# Mutational Analysis of a Minibinder Against a DUF6129 Domain-Containing Protein

The target was a DUF6129 domain-containing protein from Pseudomonadota.

Target sequence: MISPERIAEVAAVVVAAGLSEETLARLRTDFADLHFTYCSDDDVGEREPAYAIPGCNIYLIDGSGHCLAFTNDPEVATGLVLAAVDDEI

Starting binder sequence: QSERERIERFANDLYKSLKKQGKSPEEIMRIMLEEAERRGIKNISYFKLMMIIIFDYYDGVSDAEMREFLRQ

A model of the two together, with the target as the first chain:
Amino acid sequence: MISPERIAEVAAVVVAAGLSEETLARLRTDFADLHFTYCSDDDVGEREPAYAIPGCNIYLIDGSGHCLAFTNDPEVATGLVLAAVDDEI
Amino acid sequence: QSERERIERFANDLYKSLKKQGKSPEEIMRIMLEEAERRGIKNISYFKLMMIIIFDYYDGVSDAEMREFLRQ
């Protein structure tokens, strides 16, 4: 379970520090109970993000069951995908 | 949508099967890519994303290391 408040805290760190290896290391330290995956948003496809900030969509991963899967349900979420959104002109 | 769910299940099932056989993370990565190609998975980008998530979660393989492997 990942509360909406915790998702917003993660989002705030990304807004302040940007998406980088350094920021991911901070998140993994500060939110040690969560898994963090970084990717391009293009790889996620047509999924509605759980939280959106400029340059980054945040998605939830359910790792509580038999399979790892994207979920929209924060009650079962155990990790976050931080997906970089390219600036397209 | 249902295609992405099928890819999720395929990736998870394949990983678990190969892991159960005692294969190393590197062997599993290679076999999973070969099997995805053999099966004609159209959304290969989503399959590769699932690999990144799976190997980070179960084997601690970094996003950067996975991307280097997958770039080939």

All structures and binding effects were computed rather than measured, and would need testing by experiment.

## 1. Positions 12, 50 and 57

The first candidate changed asparagine 12 to leucine, methionine 50 to tyrosine and tyrosine 57 to histidine. Against the starting binder, the initial template, it was predicted to bind far more weakly. In the template, Asn12 hydrogen-bonded to the backbone of target Leu68, Met50 lay against target Phe70, and Tyr57 covered target His35, Gly63 and Leu68. The candidate could not be placed reliably on the target, so the cause remained unresolved.

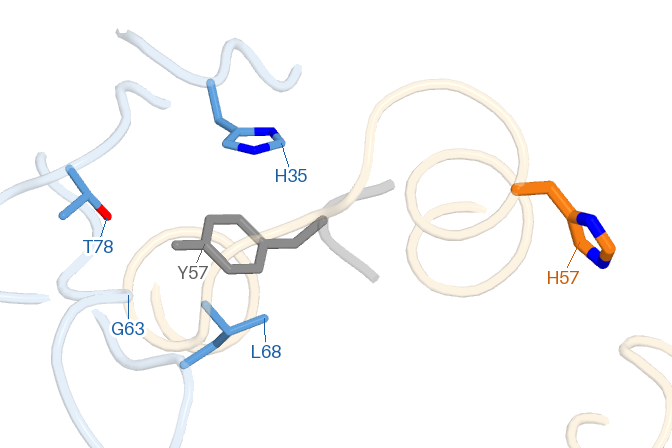
Tyrosine 57 (gray) to histidine (orange), overlaid on the template's pose, with target His35, Gly63, Leu68 and Thr78 (blue). In every panel, a dashed line is a polar contact in that particular model; a bond that most other predictions lack is treated as absent in the text.

## 2. Positions 16, 54 and 58

Carrying lysine 16 to asparagine, isoleucine 54 to alanine and tyrosine 58 to phenylalanine, the binder was expected to be about as strong as the template, which was retained. Asn16 preserved the hydrogen bond to the backbone of target His66. Phe58 still rested on target Leu68, although the short Ala54 hardly reached it, suggesting some tolerance in the packing there.

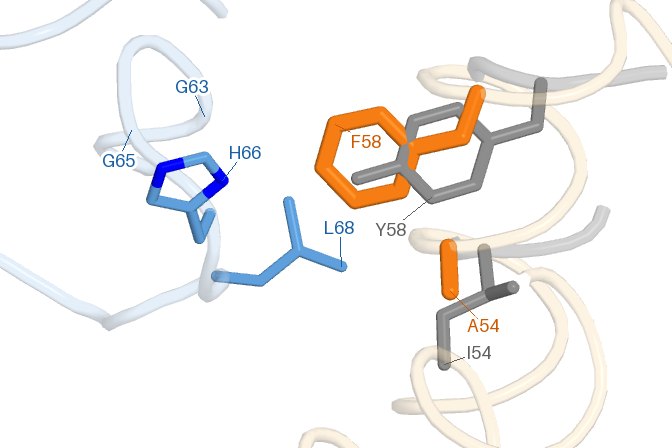
Tyrosine 58 to phenylalanine and isoleucine 54 to alanine, with target His66 and Leu68.

## 3. Positions 12 and 64

With asparagine 12 to isoleucine and alanine 64 to lysine, the modelled binder bound worse than the template. Ile12 still touched target Cys67 and Leu68, but its hydrocarbon side chain could not hydrogen-bond to the Leu68 backbone. Binder position 64 made no lasting contact in either form, so the missing bond was the likelier cause.

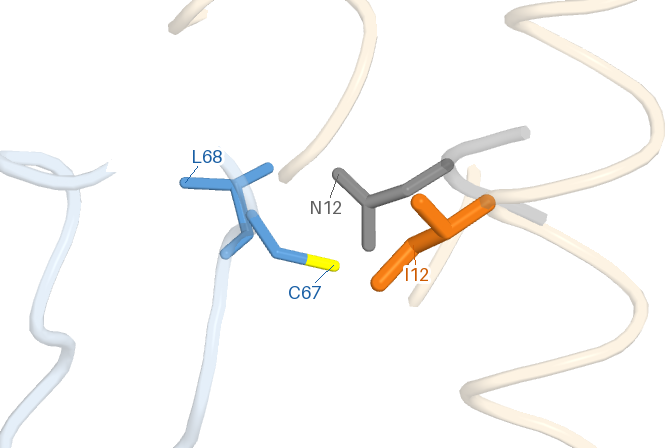
Asparagine 12 to isoleucine, with target Cys67 and Leu68.

## 4. Position 8

Glutamate 8 to tyrosine, placed in the template, appeared unfavorable to predicted binding. Glu8, in the first helix, had formed a salt bridge with target Arg47. The neutral ring lay against target Cys67 and Ala69, packing that apparently did not repay the lost charge pair.

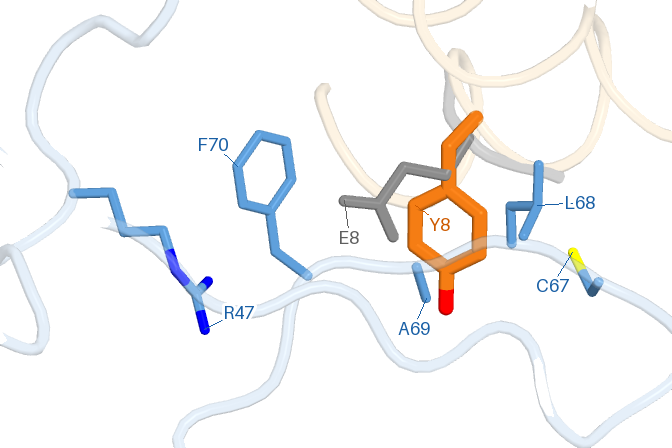
Glutamate 8 to tyrosine, with target Arg47, Cys67 and Ala69.

## 5. Positions 36, 54 and 64

Modelling suggested that alanine 36 to leucine, isoleucine 54 to leucine and alanine 64 to threonine left affinity lower than before. Binder position 36 remained without stable contact, Leu54 still met target Leu68, and Thr64 gained a hydrogen bond to target Glu21. These contacts did not explain the decline.

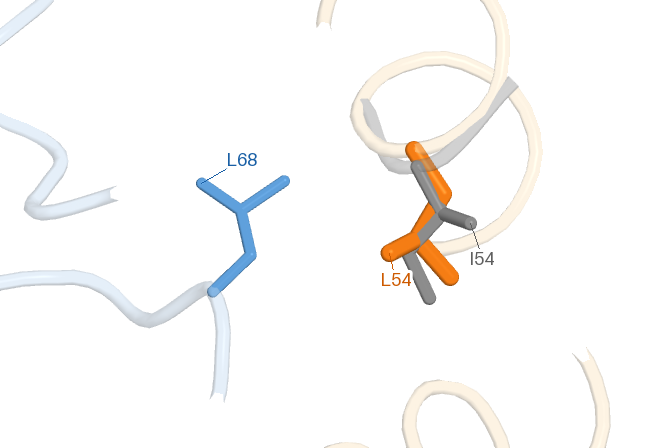
Isoleucine 54 to leucine, with target Leu68.

## 6. Positions 8 and 45

A candidate with glutamate 8 to methionine and serine 45 to lysine was built from the template, and was computed to be the weaker binder. Met8 kept contact with target Ala69 but gave up the salt bridge to target Arg47. Lys45 only grazed target Asp42 and Asp43, so its complementary charge probably offered little compensation.

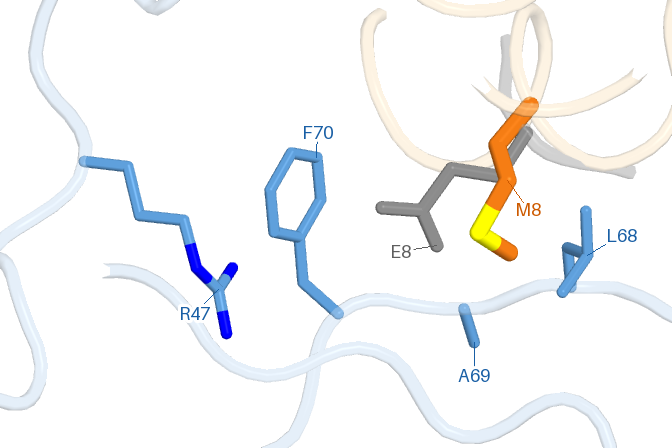
Glutamate 8 to methionine, with target Arg47 and Ala69.

## 7. Positions 53, 57 and 58

This candidate combined isoleucine 53 to methionine, tyrosine 57 to glutamine and tyrosine 58 to valine, all in the third helix. Compared with the template, its predicted binding was weaker. Met53 kept the same partners, while Gln57 made hydrogen bonds to target Thr78 and the Gly63 backbone. Val58 no longer held target Leu68. The new polar contacts may have been worth less than the aromatic surface removed.

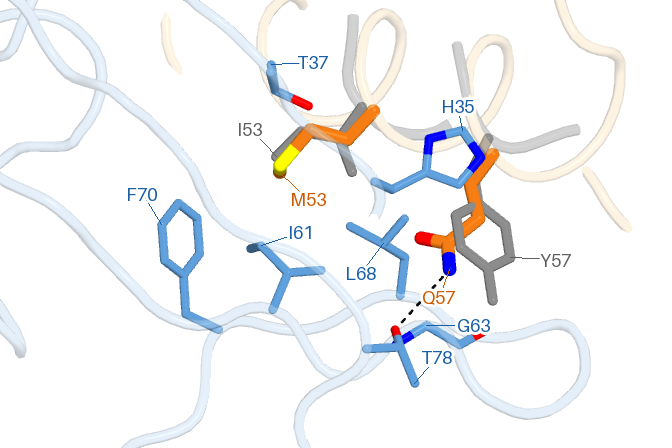
Tyrosine 57 to glutamine and isoleucine 53 to methionine, with target His35, Leu68, Phe70 and Thr78.

## 8. Positions 56 and 58

Carrying aspartate 56 to glutamine and tyrosine 58 to leucine, the candidate was expected to be a stronger binder, and it became the template. Like the aspartate, Gln56 only brushed target His35, Phe36 and Thr37, though it also approached target Arg28. Leu58 maintained hydrophobic contact with target Leu68. Elsewhere, binder Tyr46 gained a hydrogen bond to target Arg47, while several bonds to the target backbone disappeared. The contacts gave no clear reason for the gain, and neither mutation could be credited alone.

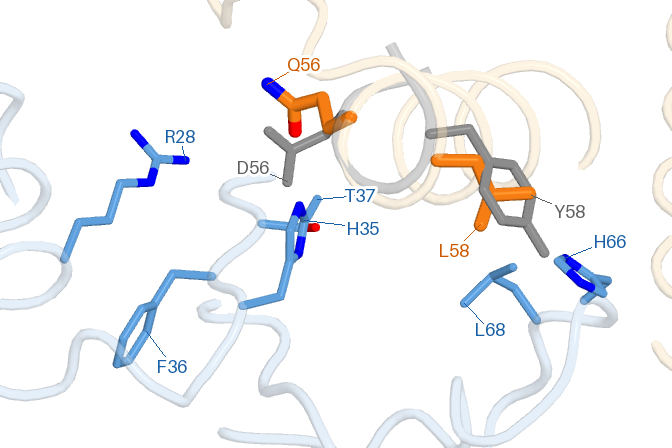
Aspartate 56 to glutamine and tyrosine 58 to leucine, with target Arg28, His35, Thr37 and Leu68.

## 9. Positions 8, 54 and 57

With glutamate 8 to leucine, isoleucine 54 to leucine and tyrosine 57 to serine, the modelled binder bound far worse than the new template. Leu8 could not pair with target Arg47. Tyr57 had covered target His35, Ile61, Gly63 and Leu68 and hydrogen-bonded to Thr78, whereas the small serine scarcely reached that surface. Both losses plausibly contributed.

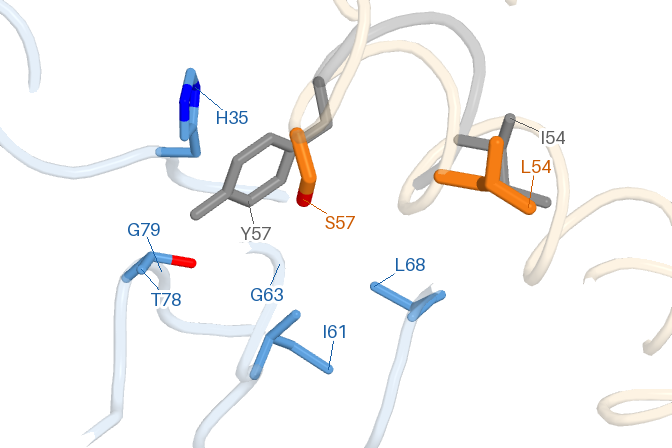
Tyrosine 57 to serine and isoleucine 54 to leucine, with target His35, Ile61, Leu68 and Thr78.

## 10. Position 53

Isoleucine 53 to leucine appeared favorable to predicted binding, and was carried into the template. Both isomers sat against the largely hydrophobic patch of target Thr37, Ile61, Leu68 and Phe70. Nearby, binder Gln56 gained hydrogen bonds to target Thr37 and the Phe36 backbone. Leucine branches farther from the main chain and generally suits helices better, which may have let the third helix settle against this target strand.

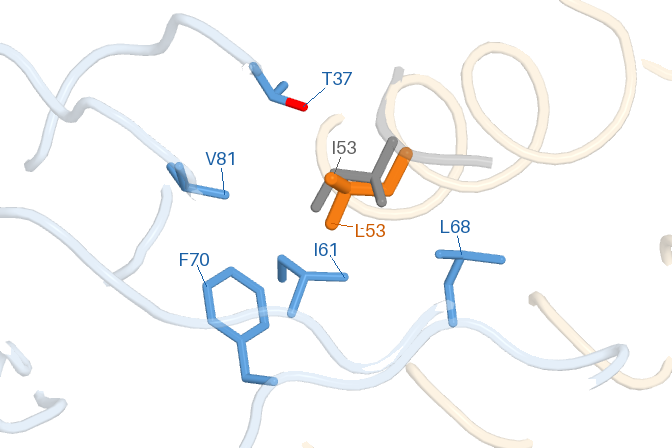
Isoleucine 53 to leucine, with target Thr37, Ile61, Leu68 and Phe70.

## 11. Position 12

Modelling suggested that asparagine 12 to serine left affinity much lower than before. The shorter side chain still touched target Cys67 but, in this candidate, made no hydrogen bond to the target's Leu68 backbone. Binder Gln56 also lost its bond to target Phe36. New bonds from binder Asp13 and Lys16 to target His66 apparently did not compensate.

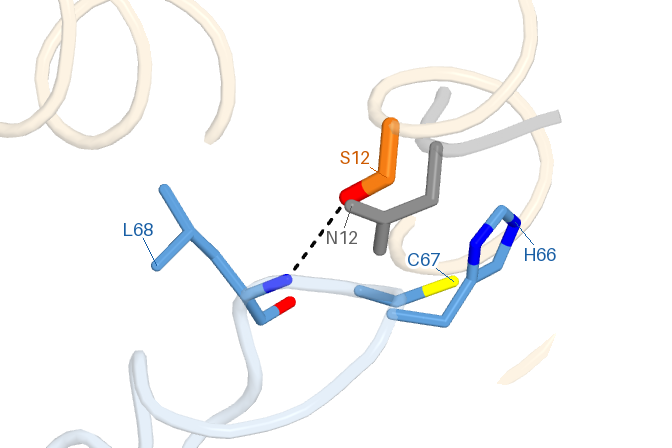
Asparagine 12 to serine, with target His66, Cys67 and Leu68.

## 12. Positions 1, 12 and 53

Built from the template with glutamine 1 to lysine, asparagine 12 to tyrosine and leucine 53 to tryptophan, this candidate was computed to be much the weaker binder. No dependable bound arrangement emerged. Gln1 had only skimmed target Glu46, whereas Asn12 and Leu53 both engaged target Leu68, so crowding by the larger rings was a reasonable but unconfirmed explanation.

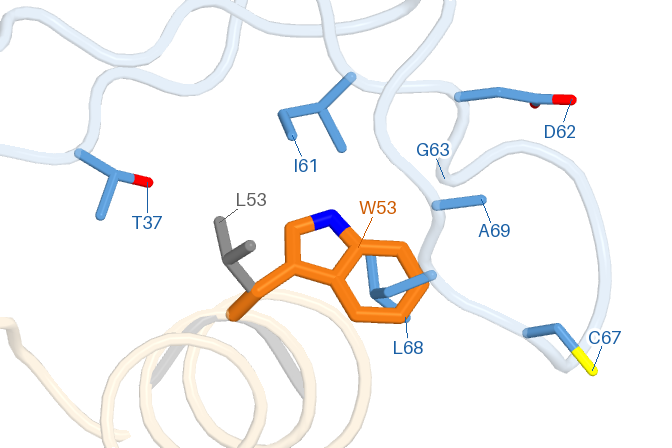
Leucine 53 to tryptophan, overlaid on the template's pose, with target Thr37, Ile61 and Leu68.

## 13. Positions 45 and 46

Serine 45 to alanine was paired with tyrosine 46 to tryptophan. Relative to the template, predicted binding was far weaker. Ala45 largely withdrew from target Asp43, which Trp46 now contacted along with target Val44 and Phe70. Farther along the helix, Gln56 lost its hydrogen bonds to target Phe36 and Thr37. The bulky indole may have displaced the helix, although its effect was not isolated.

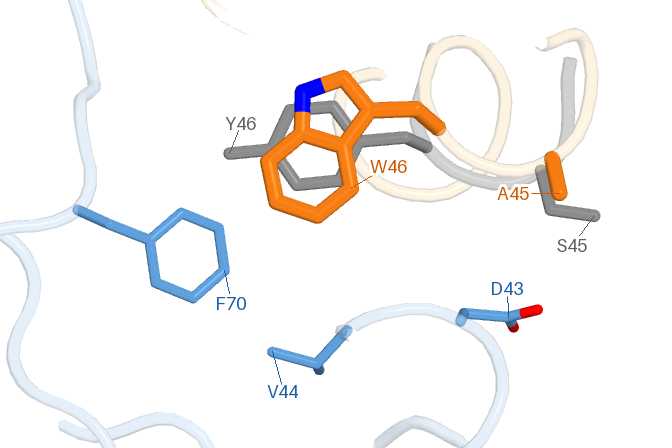
Tyrosine 46 to tryptophan and serine 45 to alanine, with target Asp43, Val44 and Phe70.

## 14. Positions 4, 57 and 67

Carrying arginine 4 to lysine, tyrosine 57 to arginine and arginine 67 to glutamine, the candidate was expected to be a weaker binder than the template. Lys4 still bonded to the target backbone. Arg57 formed hydrogen bonds to target His35 and Gly63 but left the hydrophobic Ile61, and Gln67 lost both a salt bridge to target Glu21 and contact with target Tyr38. Either loss could have mattered.

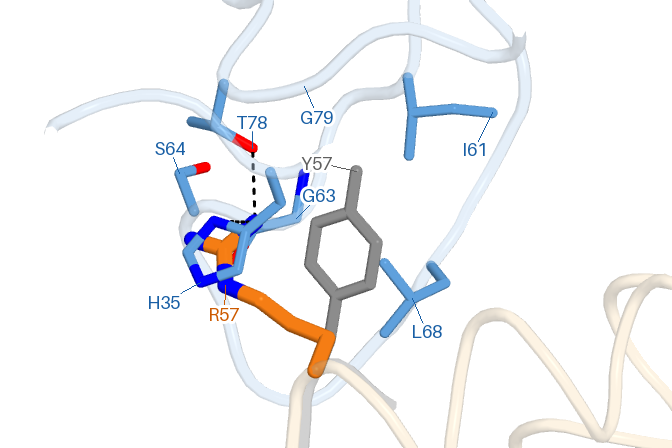
Tyrosine 57 to arginine, with target His35, Ile61, Gly63 and Leu68.

## 15. Position 45

With serine 45 to arginine, the modelled binder bound much like the template, and the mutation was not kept. Arginine lay against target Asp43 as serine had, forming no salt bridge despite the opposite charges.

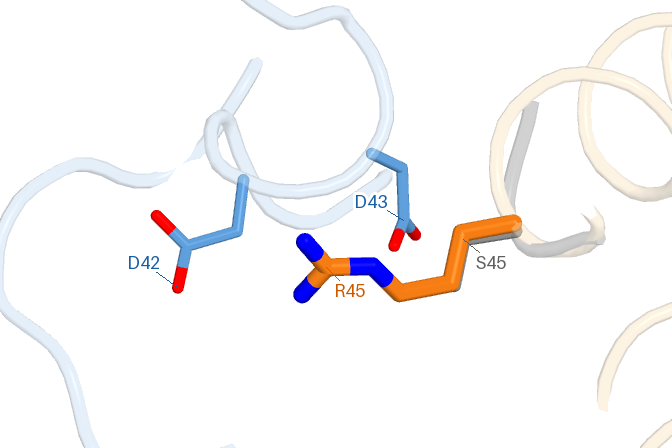
Serine 45 to arginine, with target Asp42 and Asp43.

## 16. Positions 16, 45 and 46

Together, lysine 16 to asparagine, serine 45 to arginine and tyrosine 46 to phenylalanine seemed inconsequential for predicted binding, so the template stood. Asn16 bonded to the backbone of target His66, and Arg45 now formed a salt bridge with target Asp43, without evident net benefit. Phe46 kept the packing against target Val44 and Phe70, suggesting that the tyrosine hydroxyl was dispensable.

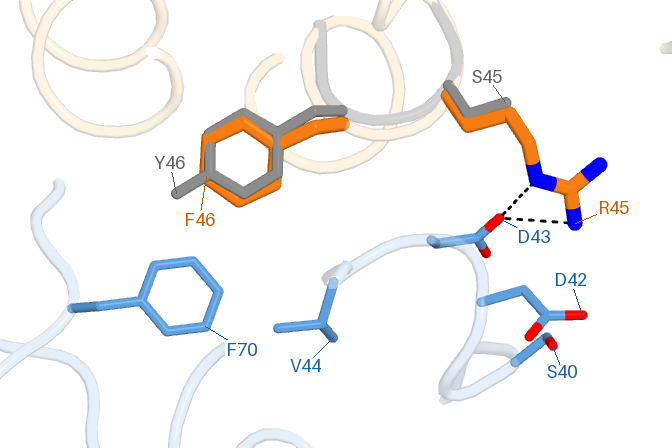
Tyrosine 46 to phenylalanine and serine 45 to arginine, with target Asp43, Val44 and Phe70.

## 17. Positions 12, 46 and 63

Modelling suggested that asparagine 12 to serine, tyrosine 46 to phenylalanine and aspartate 63 to tyrosine left affinity higher than before, and all three entered the template. In the fourth helix, Tyr63 exchanged the aspartate's contacts, including a salt bridge with target Arg28, for ring packing against target Tyr38 and Cys39. Phe46 stayed on target Phe70, and binder Leu53 gained contact with target Val81.

Unlike in candidate 11, Ser12 retained the hydrogen bond to the backbone of target Leu68, so the effect of serine apparently depended on its context. Burial of the Tyr63 ring was a plausible source of the gain, but that mutation was never tested alone.

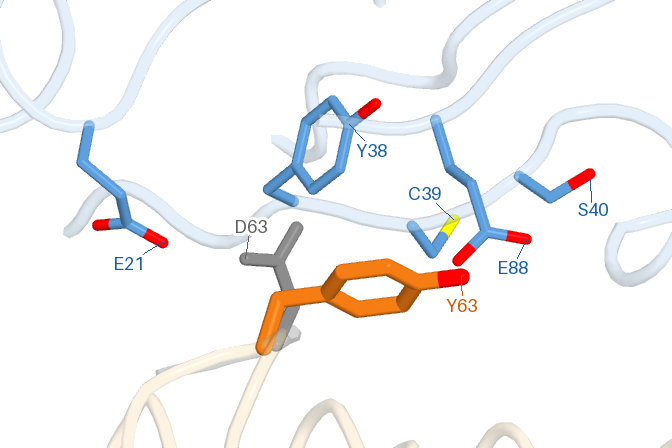
Aspartate 63 to tyrosine, with the old binder overlaid on the new pose beside target Tyr38, Cys39 and Ser40.

## 18. Positions 16, 56 and 63

A candidate with lysine 16 to phenylalanine, glutamine 56 to glutamate and tyrosine 63 to aspartate was built from this template, and was computed to be by far the weaker binder. Phe16 touched target His66 without the former backbone hydrogen bond. Glu56 and Asp63 both formed salt bridges with target Arg28, but neither kept its predecessor's packing against target Tyr38. Exposed charge pairs compete with water, and may have been poor substitutes for that packing.

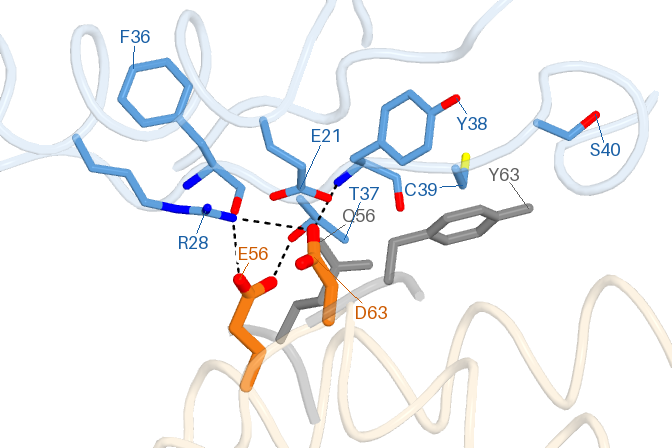
Glutamine 56 to glutamate and tyrosine 63 to aspartate, with target Arg28, Thr37, Tyr38 and Cys39.

## 19. Position 45

Serine 45 to arginine was tried in the current template. The two designs were predicted to bind about equally, and serine was retained. Ser45 had no persistent contact, whereas Arg45 touched target Asp42 and formed a salt bridge with target Asp43. Charge pairing with this acidic patch again seemed to add little.

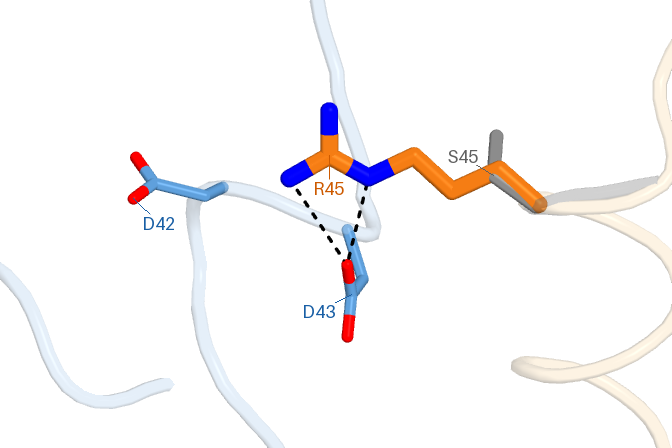
Serine 45 to arginine, with target Asp42 and Asp43.

## The final design and the target's preferences

Candidate 17 was the best design overall, with a confidently modelled interface and far better predicted binding than the start. It carried asparagine 12 to serine, tyrosine 46 to phenylalanine, isoleucine 53 to leucine, aspartate 56 to glutamine, tyrosine 58 to leucine and aspartate 63 to tyrosine.

Final binder sequence: QSERERIERFASDLYKSLKKQGKSPEEIMRIMLEEAERRGIKNISFFKLMMILIFQYLDGVSYAEMREFLRQ

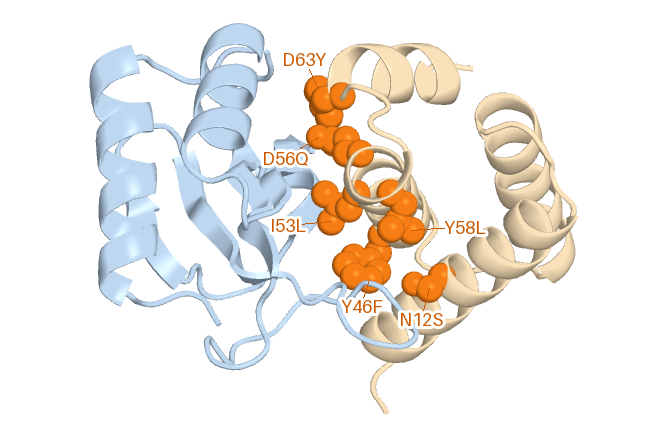
The final complex, with the target pale blue, the binder pale orange and side chains that differ from the start as orange spheres.

The predictions favored a hydrophobic face on the binder's third helix, where Phe46, Leu49, Met50, Leu53 and Ile54 together covered target Leu68, Phe70 and their surroundings. Leucine at position 53 was the only improvement isolated to one mutation. Beside this core, the favored binder had Tyr57 spanning target His35, Ile61 and Leu68, with a neutral Gln56 and an aromatic Tyr63 against target Tyr38.

In the first helix, the predictions favored polar side chains able to hydrogen-bond to the backbone of the target loop from His66 to Phe70. Binder position 12 suited asparagine, or serine where the bond to target Leu68 survived, and position 16 accepted lysine or asparagine. Glutamate was preferred at position 8, where it paired with target Arg47 early on and bonded to the target's Phe70 backbone in the final complex.

The predictions argued against hydrophobic replacements at binder positions 8 and 12. On the evidence of combined mutations only, they also disfavored replacing Tyr57, placing tryptophan at 46 or 53, and exchanging Gln56 and Tyr63 for acidic residues. Added salt bridges brought no evident predicted gain, and the favored designs instead combined well-fitted packing with hydrogen bonds to the target backbone.